# Editing a minibinder against a TetR family regulator

The target is a TetR family transcriptional regulator from Bacillota.

Target sequence: MNEKFYDLKKEKQDRMINAGLRIFALNGYHHASTDEIVKEAKISKGLLFHYFGSKAGYYGFLYSYVSRYVILELRSAIREPGIDFWELQSQILETESRLMEQYPAVFLFFESVKMEDDSEGLSVLEELDATVPDIYDSMQAKALIGGYPRIRDLELVCGTIHYIKIGLMRELLYDPTTPISMYTAHVEQYLEMLKALTKG

Starting binder: DDDDDDDDEEFKEVFEELMKAIFNNDPETFKKLLEDLDLETLEKVKDKLVEYMDENDDDDEIFEKINYFGDEEFEIFFQLVEVKSALQ

Predicted starting complex, target first:
């Protein structure tokens, strides 16, 4: 990666980042088209290769860059020891919503990374020691669940919340003009329902 | 003649032929042009190509022609410049 990328106007940097996040999220590594990425970003193809060297280098940059940003934002926003589990979920959602205002496809991109099956894509990911799942696991494992006796399998509850979020992202945010607040409002309804169901 | 003038003329000729290869979608000529270049010429051509692409991103015809050209050829070009720089 050529560090001169950061000398570009922020708006141009964001176009390149967001185009890649969206196209990789929709297609995975193998089927993501650099032609579609540069057309969406309105950046010449040669500039893509100038900054990132290859499709593999670009994919690795995107993953590393947004992983670091998400980790920093979550750690900064959510620092309370002994937080109530459902209050934690509300704070995570608020933080995720701010992140999606800047990087709308970031969480769908992480889903495509999780499901990556292309050998070149996997090789890039193996060289990168990303810890986004670890921060979620750590925060959620430390949350107080004593007020919710029907949480008998924390991993299952967290997985259910995850699937709801991903499902709603795919339903509502495939159209990039859909406001993030519409997604957030729907997730909040599900979180309130789940909170009520987990009370004894 | 001045050595700087000779280098500038070689660089400009190479850049013009490289752009012609891109616009004609001619990857074989593109690759051949790269085979004979020293590092100084490669770096000058690279800097000019980057400047040209950045300055013309709002010209639809130029944008489409550059983006029609193959990924592999751009990948080889920028990797070659990086490798030769590291060996020096």
């Amino acid at each position: 990666m050529n560090e001169k990328f950061y000398d570009l106007k922020k708006e141009k940097q964001d176009r390149m980042i967001n185009a890649g996040l969206r196209i990789f999220a929709l297609n995975g590594y193998h089927h993501a088209s650099t032609d579609e990425i540069v057309k969406e970003a309105k950046i010449s193809k040669g500039l893509l290769f100038h900054y990132f060297g290859s499709k593999a280098g670009y994919y690795g940059f995107l993953y590393s860059y947004v992983s670091r940003y998400v980790i920093l934002e979550l750690r900064s926003a959510i620092r309370e020891p002994g937080i109530d589990f459902w209050e934690l979920q509300s704070q995570i959602l608020e933080t995720e919503s701010r992140l999606m205002e800047q990087y709308p496809a970031v969480f769908l991109f992480f889903e495509s990374v999780k499901m990556e099956d292309d050998s070149e894509g996997l090789s890039v990911l193996e060289e990168l020691d990303a810890t986004v799942p670890d921060i979620y696991d750590s925060m959620q494992a430390k949350a107080l669940i004593g007020g919710y006796p029907r949480i008998r399998d924390l991993e299952l509850v967290c997985g259910t919340i995850h699937y709801i979020k991903i499902g709603l992202m795919r339903e509502l945010l495939y159209d990039p003009t859909t406001p993030i607040s519409m997604y957030t409002a729907h997730v909040e309804q599900y979180l309130e329902m789940l909170k009520a169901l987990t009370k004894g | 003649d001045d050595d700087d003038d000779d280098d500038d003329e070689e660089f400009k000729e190479v850049f013009e032929e490289l752009m012609k290869a891109i616009f004609n979608n001619d990857p074989e000529t593109f690759k051949k042009l790269l085979e004979d270049l020293d590092l100084e010429t490669l770096e000058k051509v690279k800097d000019k190509l980057v400047e040209y692409m950045d300055e013309n991103d709002d010209d639809d015809e130029i944008f489409e022609k550059i983006n029609y050209f193959g990924d592999e050829e751009f990948e080889i070009f920028f990797q070659l410049v990086e490798v030769k720089s590291a060996l020096q």

Every structure and binding effect described here is computed, and however plausible, none has been measured.

## D57→E and F69→D

Binder D57 forms a salt bridge with target K12, and binder F69 makes a backbone hydrogen bond to target K45. What happens when both loop residues change?

The mutant underperforms the start badly in silico, with no reliable binding pose. A backbone bond needs no particular side chain, but replacing a ring with a charge may reshape the loop that presents it. Neither edit is isolated.

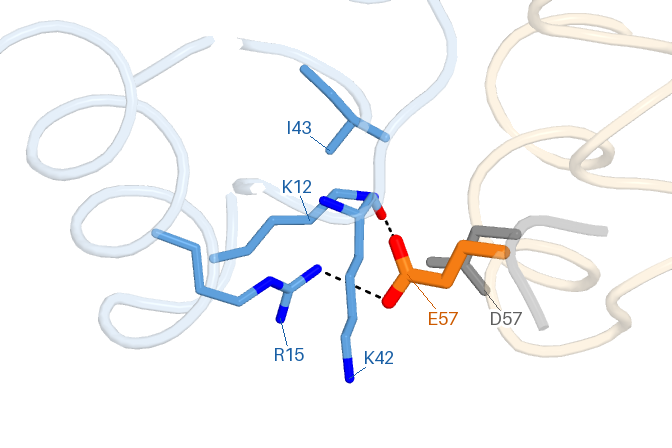
D57→E near target K12, R15, K42 and I43, with the old side chain gray, the new one orange and target residues blue. Only one of the repeated predictions is pictured each time, with dashes for its possible hydrogen bonds; only those that persist from model to model count as bonds in the text.

## G70→L and F74→I

Binder G70 only grazes target K45, while F74, in the binder's fifth helix, rests against target K45, G46 and F49. Do aliphatic side chains suit these positions?

The predicted loss is large, and the binder cannot be placed with confidence. Leucine may restrict a loop that needs glycine's flexibility, or isoleucine may cover less surface than the ring.

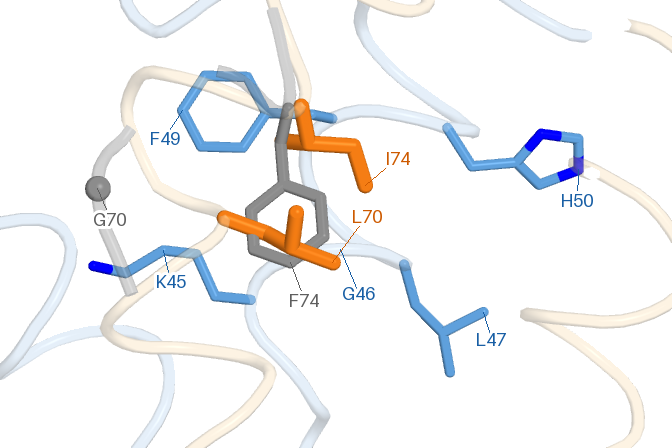
F74→I and G70→L, overlaid on the earlier pose, beside target K45, G46 and F49.

## F69→Y and F74→L

Binder F69 bonds to target K45 through its backbone, and F74 covers the target's K45, G46 and F49. Can one gain a hydroxyl while the other gives up its ring?

This mutant also falls far short in silico, without a dependable pose. Both mutants lacking an aromatic at 74 fare badly, hinting that a flat face matters, though each carries a second edit.

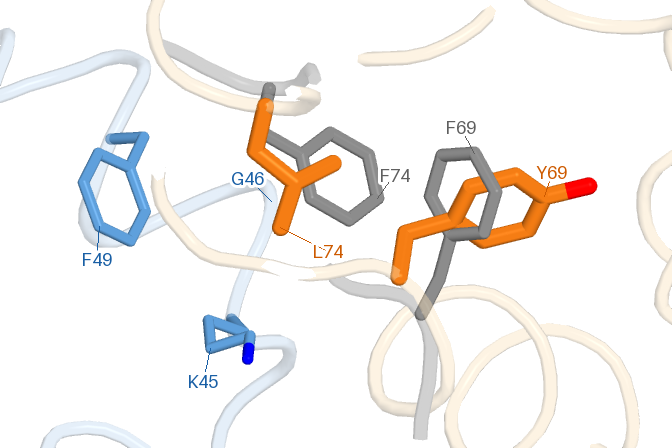
F74→L and F69→Y with target K45, G46 and F49.

## M53→Q and N67→Q

In the binder's third helix, M53 lies against target S44, G46 and L47. In its fourth, N67 touches target V38, S44 and K45 and hydrogen-bonds to K45. Does glutamine serve in both places?

A large predicted loss follows, and no convincing complex forms. Glutamine may be too polar beside target L47, or too long to reproduce asparagine's bonds.

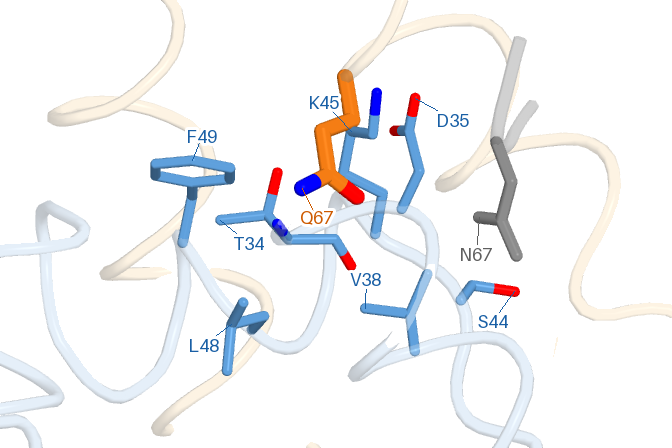
N67→Q, overlaid on the earlier pose, near target V38, S44 and K45.

## F69→G and D71→N

Beyond binder F69's backbone bond to target K45, binder D71 forms a salt bridge with that lysine, hydrogen-bonds to target T34 and touches F49. It also sits near the like-charged target D35. What comes of removing the ring and the charge?

The mutant underperforms heavily in silico, and its pose is uncertain. Losing the salt bridge may outweigh any relief from repulsion, or glycine may loosen the loop.

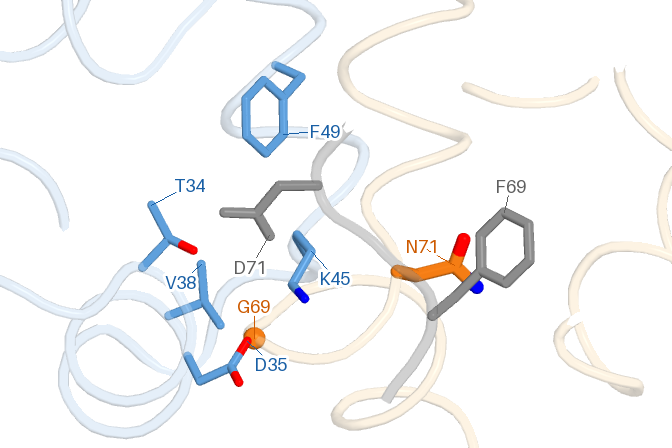
D71→N and F69→G, overlaid on the earlier pose, near target T34, D35 and K45.

## F11→T and F63→E

Binder F11 has no steady target contact, whereas F63, in the fourth helix, spreads across target K39, K42, I43 and S44. Would an acid suit these lysines?

The result is a plain predicted loss. E63 keeps only the contacts with target K42 and I43 and forms no salt bridge. The ring's breadth probably matters more than charge here, although T11 could disturb the binder's fold.

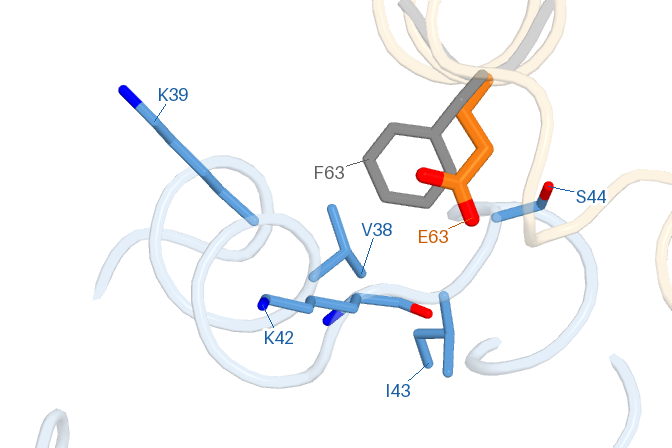
F63→E beside target K39, K42, I43 and S44.

## N67→L and E75→A

Binder N67 hydrogen-bonds to target K45, and binder E75 leans on target F49 and S54. Can nonpolar residues stand in?

In silico the mutant underperforms by a wide margin and has no trustworthy pose. Leucine's side chain cannot hydrogen-bond and alanine has little reach, so either edit could be responsible.

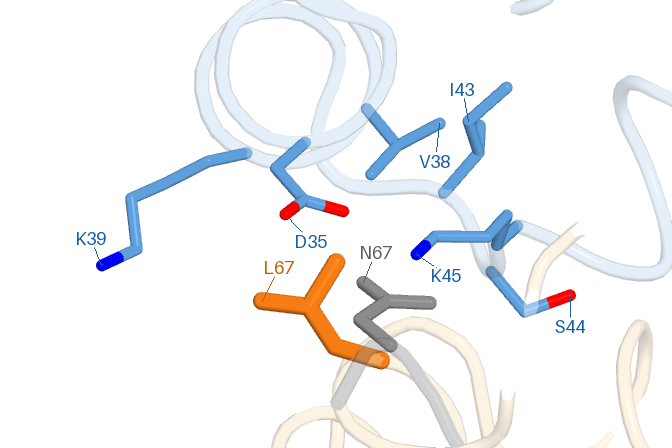
N67→L near target V38, S44 and K45.

## F69→K and D71→E

Binder F69 and D71 both hold target K45, by a backbone bond and a salt bridge respectively. How does a new lysine beside a longer acid fare?

The predicted loss is again large, with the binder's placement unresolved. K69 may repel target K45, or E71 may overshoot its partners. The starting binder remains the best design so far.

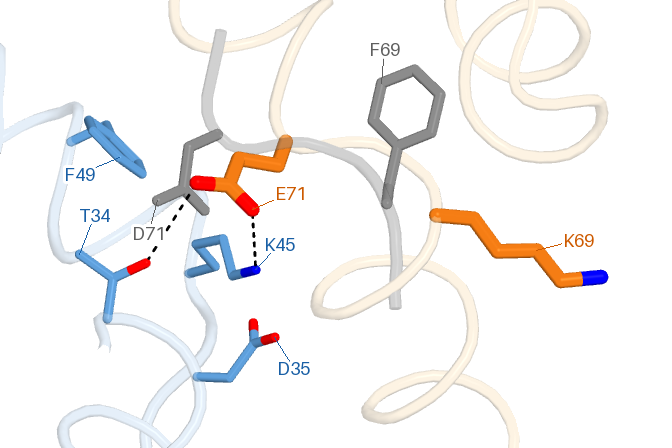
D71→E and F69→K with target T34, D35, K45 and F49.

## L39→A and E51→K

Binder L39 and E51 lie in the third helix, neither in steady contact with the target. Does changing them matter?

Predicted binding is essentially unchanged, and the edits are not kept. The new residues also stay clear of the target. Binder D57 gains a salt bridge with target R15, without evident benefit.

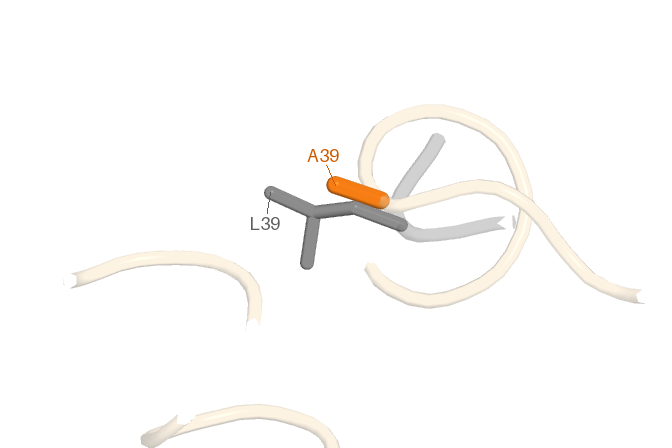
L39→A, with no target residue close enough to draw.

## D57→E and E75→Q

Binder D57 pairs with target K12, and E75 touches target F49 and S54. What if the first acid is lengthened and the second neutralized?

This mutant outperforms the start in silico and becomes the best design so far, with both edits carried forward. E57 keeps the salt bridge, touches target I43 and hydrogen-bonds to the backbone of target S44. Binder M53 adds a backbone bond to S44, while Q75 retains the old contacts.

Glutamate's extra reach is a likely contributor, though Q75 may share the credit. The earlier loss with D57→E now points toward its partner, F69→D.

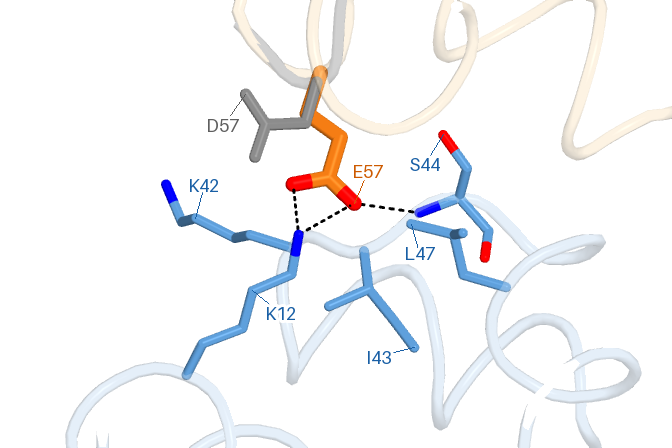
D57→E near target K12, I43 and S44.

## M53→Q and E57→L

Binder M53 and E57 both hydrogen-bond to target S44; M53 also covers target G46 and L47, and E57 pairs with K12. Can the polar and nonpolar roles be exchanged?

The mutant drops far below the best design so far in silico, yielding no reliable pose. Leucine cannot form the salt bridge, and glutamine may again be a poor substitute for methionine.

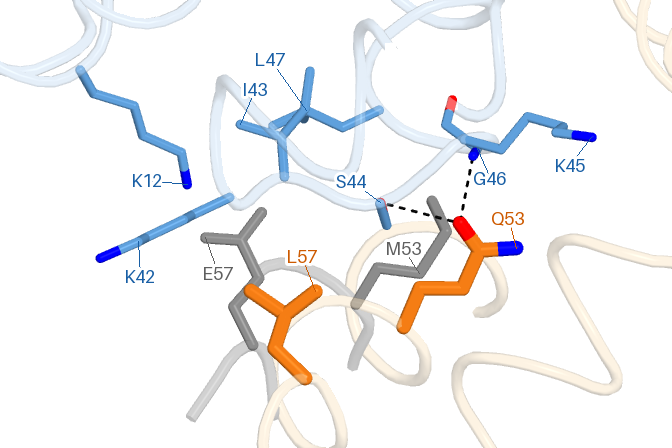
M53→Q and E57→L beside target K12, S44, G46 and L47.

## L37→I and F74→Y

Binder L37 sits in a loop without steady target contact, and F74 lies over target K45, G46 and F49. What do a leucine isomer and an added hydroxyl bring?

They bring a predicted gain, and both join the best design so far. Y74 touches the same residues, I37 stays off the target, and binder F63 now rests on target S44 again. Keeping the ring probably preserves the fit, but the contacts do not clearly explain the gain or assign it to either edit.

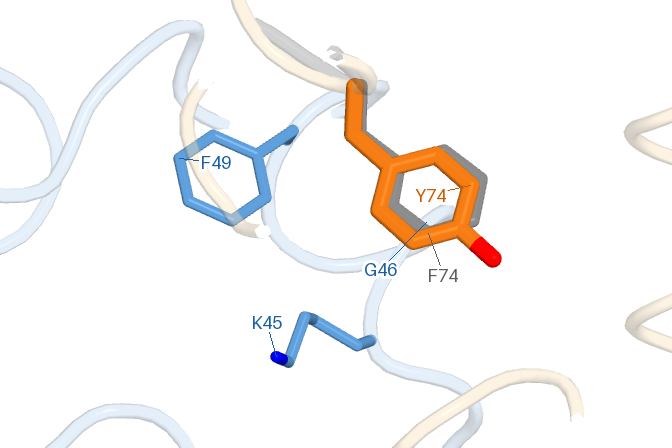
F74→Y against target K45, G46 and F49.

## E57→D and Q79→E

Binder E57 reaches target K12, I43 and S44, while Q79 just brushes target G53. What follows from shortening one acid and adding another?

A steep predicted loss results, with no credible pose. Aspartate presumably gives up the S44 bond, but the start tolerated it, so the new charge at 79 may also be costly.

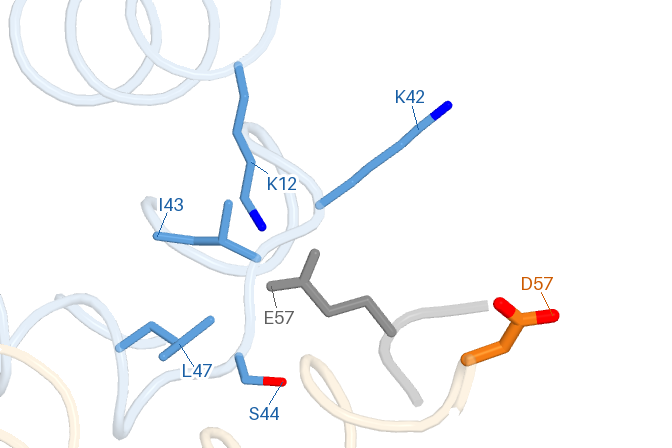
E57→D, overlaid on the earlier pose, near target K12, I43 and S44.

## E57→Y and Q75→Y

Binder E57 supplies the salt bridge to target K12, and Q75 meets target F49 and S54. Is there a place for two tyrosines?

The mutant underperforms severely in silico and finds no dependable placement. Y57 lacks the charge, and Y75 may crowd its neighbours.

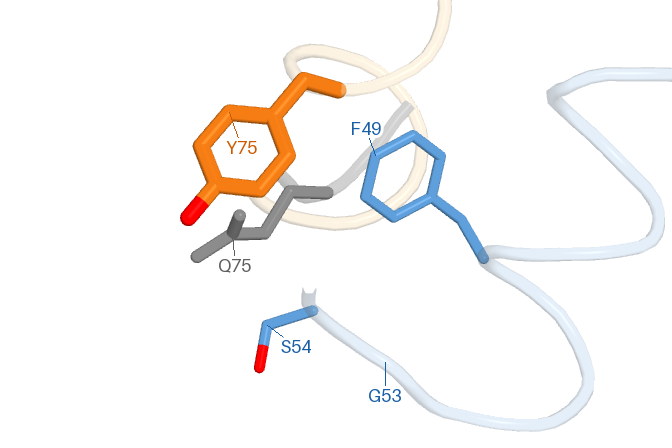
Q75→Y beside target F49, G53 and S54.

## F63→I and N67→Q

Binder F63 covers target K42, I43 and S44, and N67 now bonds to the backbones of target I43 and K45. Can the fourth helix take a smaller hydrophobe and a longer amide?

The predicted loss is large. I63 touches only target S44, and Q67 only K45, where a backbone bond survives. Binder V50 also loses target L47, and binder F78 loses target G46, suggesting that the whole binder shifts.

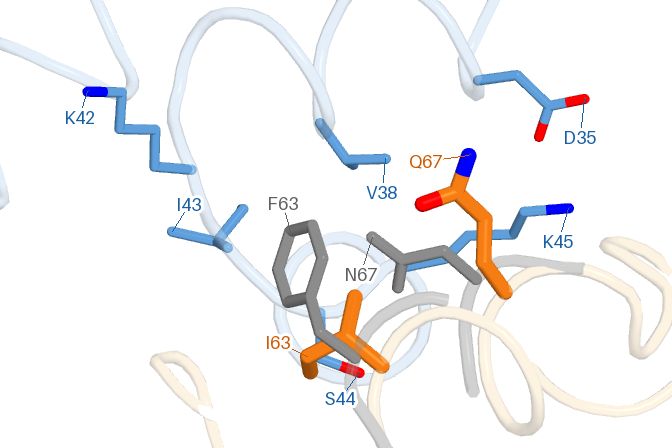
N67→Q and F63→I near target V38, K42, I43, S44 and K45.

## K46→P and F63→L

Binder K46, in the third helix, makes glancing contact with target H50, while F63 lies on target K42, I43 and S44. How do proline and leucine compare?

They underperform markedly in silico and are not kept. P46 still skims H50, but L63 reaches only S44, and a new salt bridge between binder D47 and target K4 does not compensate. Leucine seems too small to replace the ring, and proline may distort the helix.

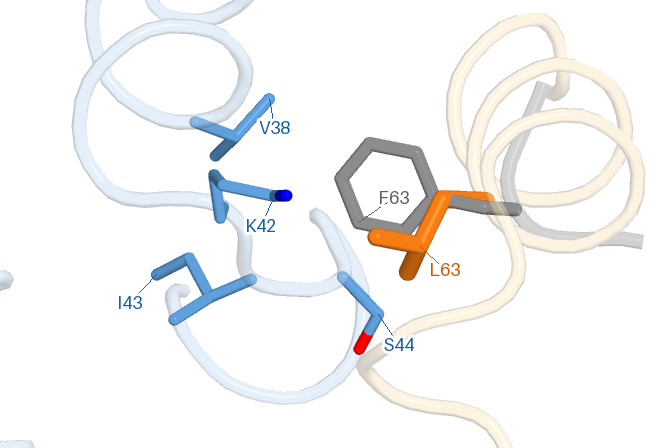
F63→L near target K42, I43 and S44.

## What this target wants from a binder

The best design overall carries L37→I, D57→E, F74→Y and E75→Q. It far outperforms the start in silico and has a confidently modelled interface.

Final binder: DDDDDDDDEEFKEVFEELMKAIFNNDPETFKKLLEDIDLETLEKVKDKLVEYMDENEDDDEIFEKINYFGDEEYQIFFQLVEVKSALQ

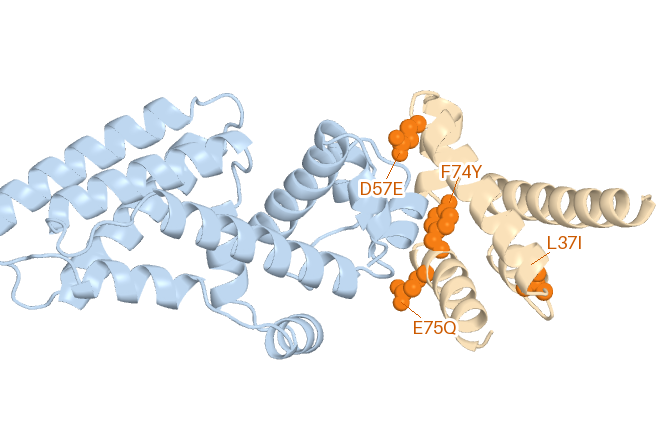
The final complex, with the target pale blue, the binder pale orange and the changed side chains as orange spheres.

Since the edits come in pairs, single-position preferences are inferences. The predictions favor a binder that surrounds the target's K42 to H50 stretch, with aromatic rings at binder 63 and 74 and nonpolar packing from V50, M53 and F78. They favor acids at binder 54 and 57 for target K12, with glutamate at 57 also reaching S44. Around target K45, they favor the short polar side chains of binder N67 and D71 and an unchanged F69–G70 loop. Glutamine suits binder 75, beside target F49.

They disfavor removing either ring, lengthening or replacing N67, changing D71, and placing an uncharged residue at 57. An extra salt bridge at the edge of the interface brings no predicted gain in these mutants.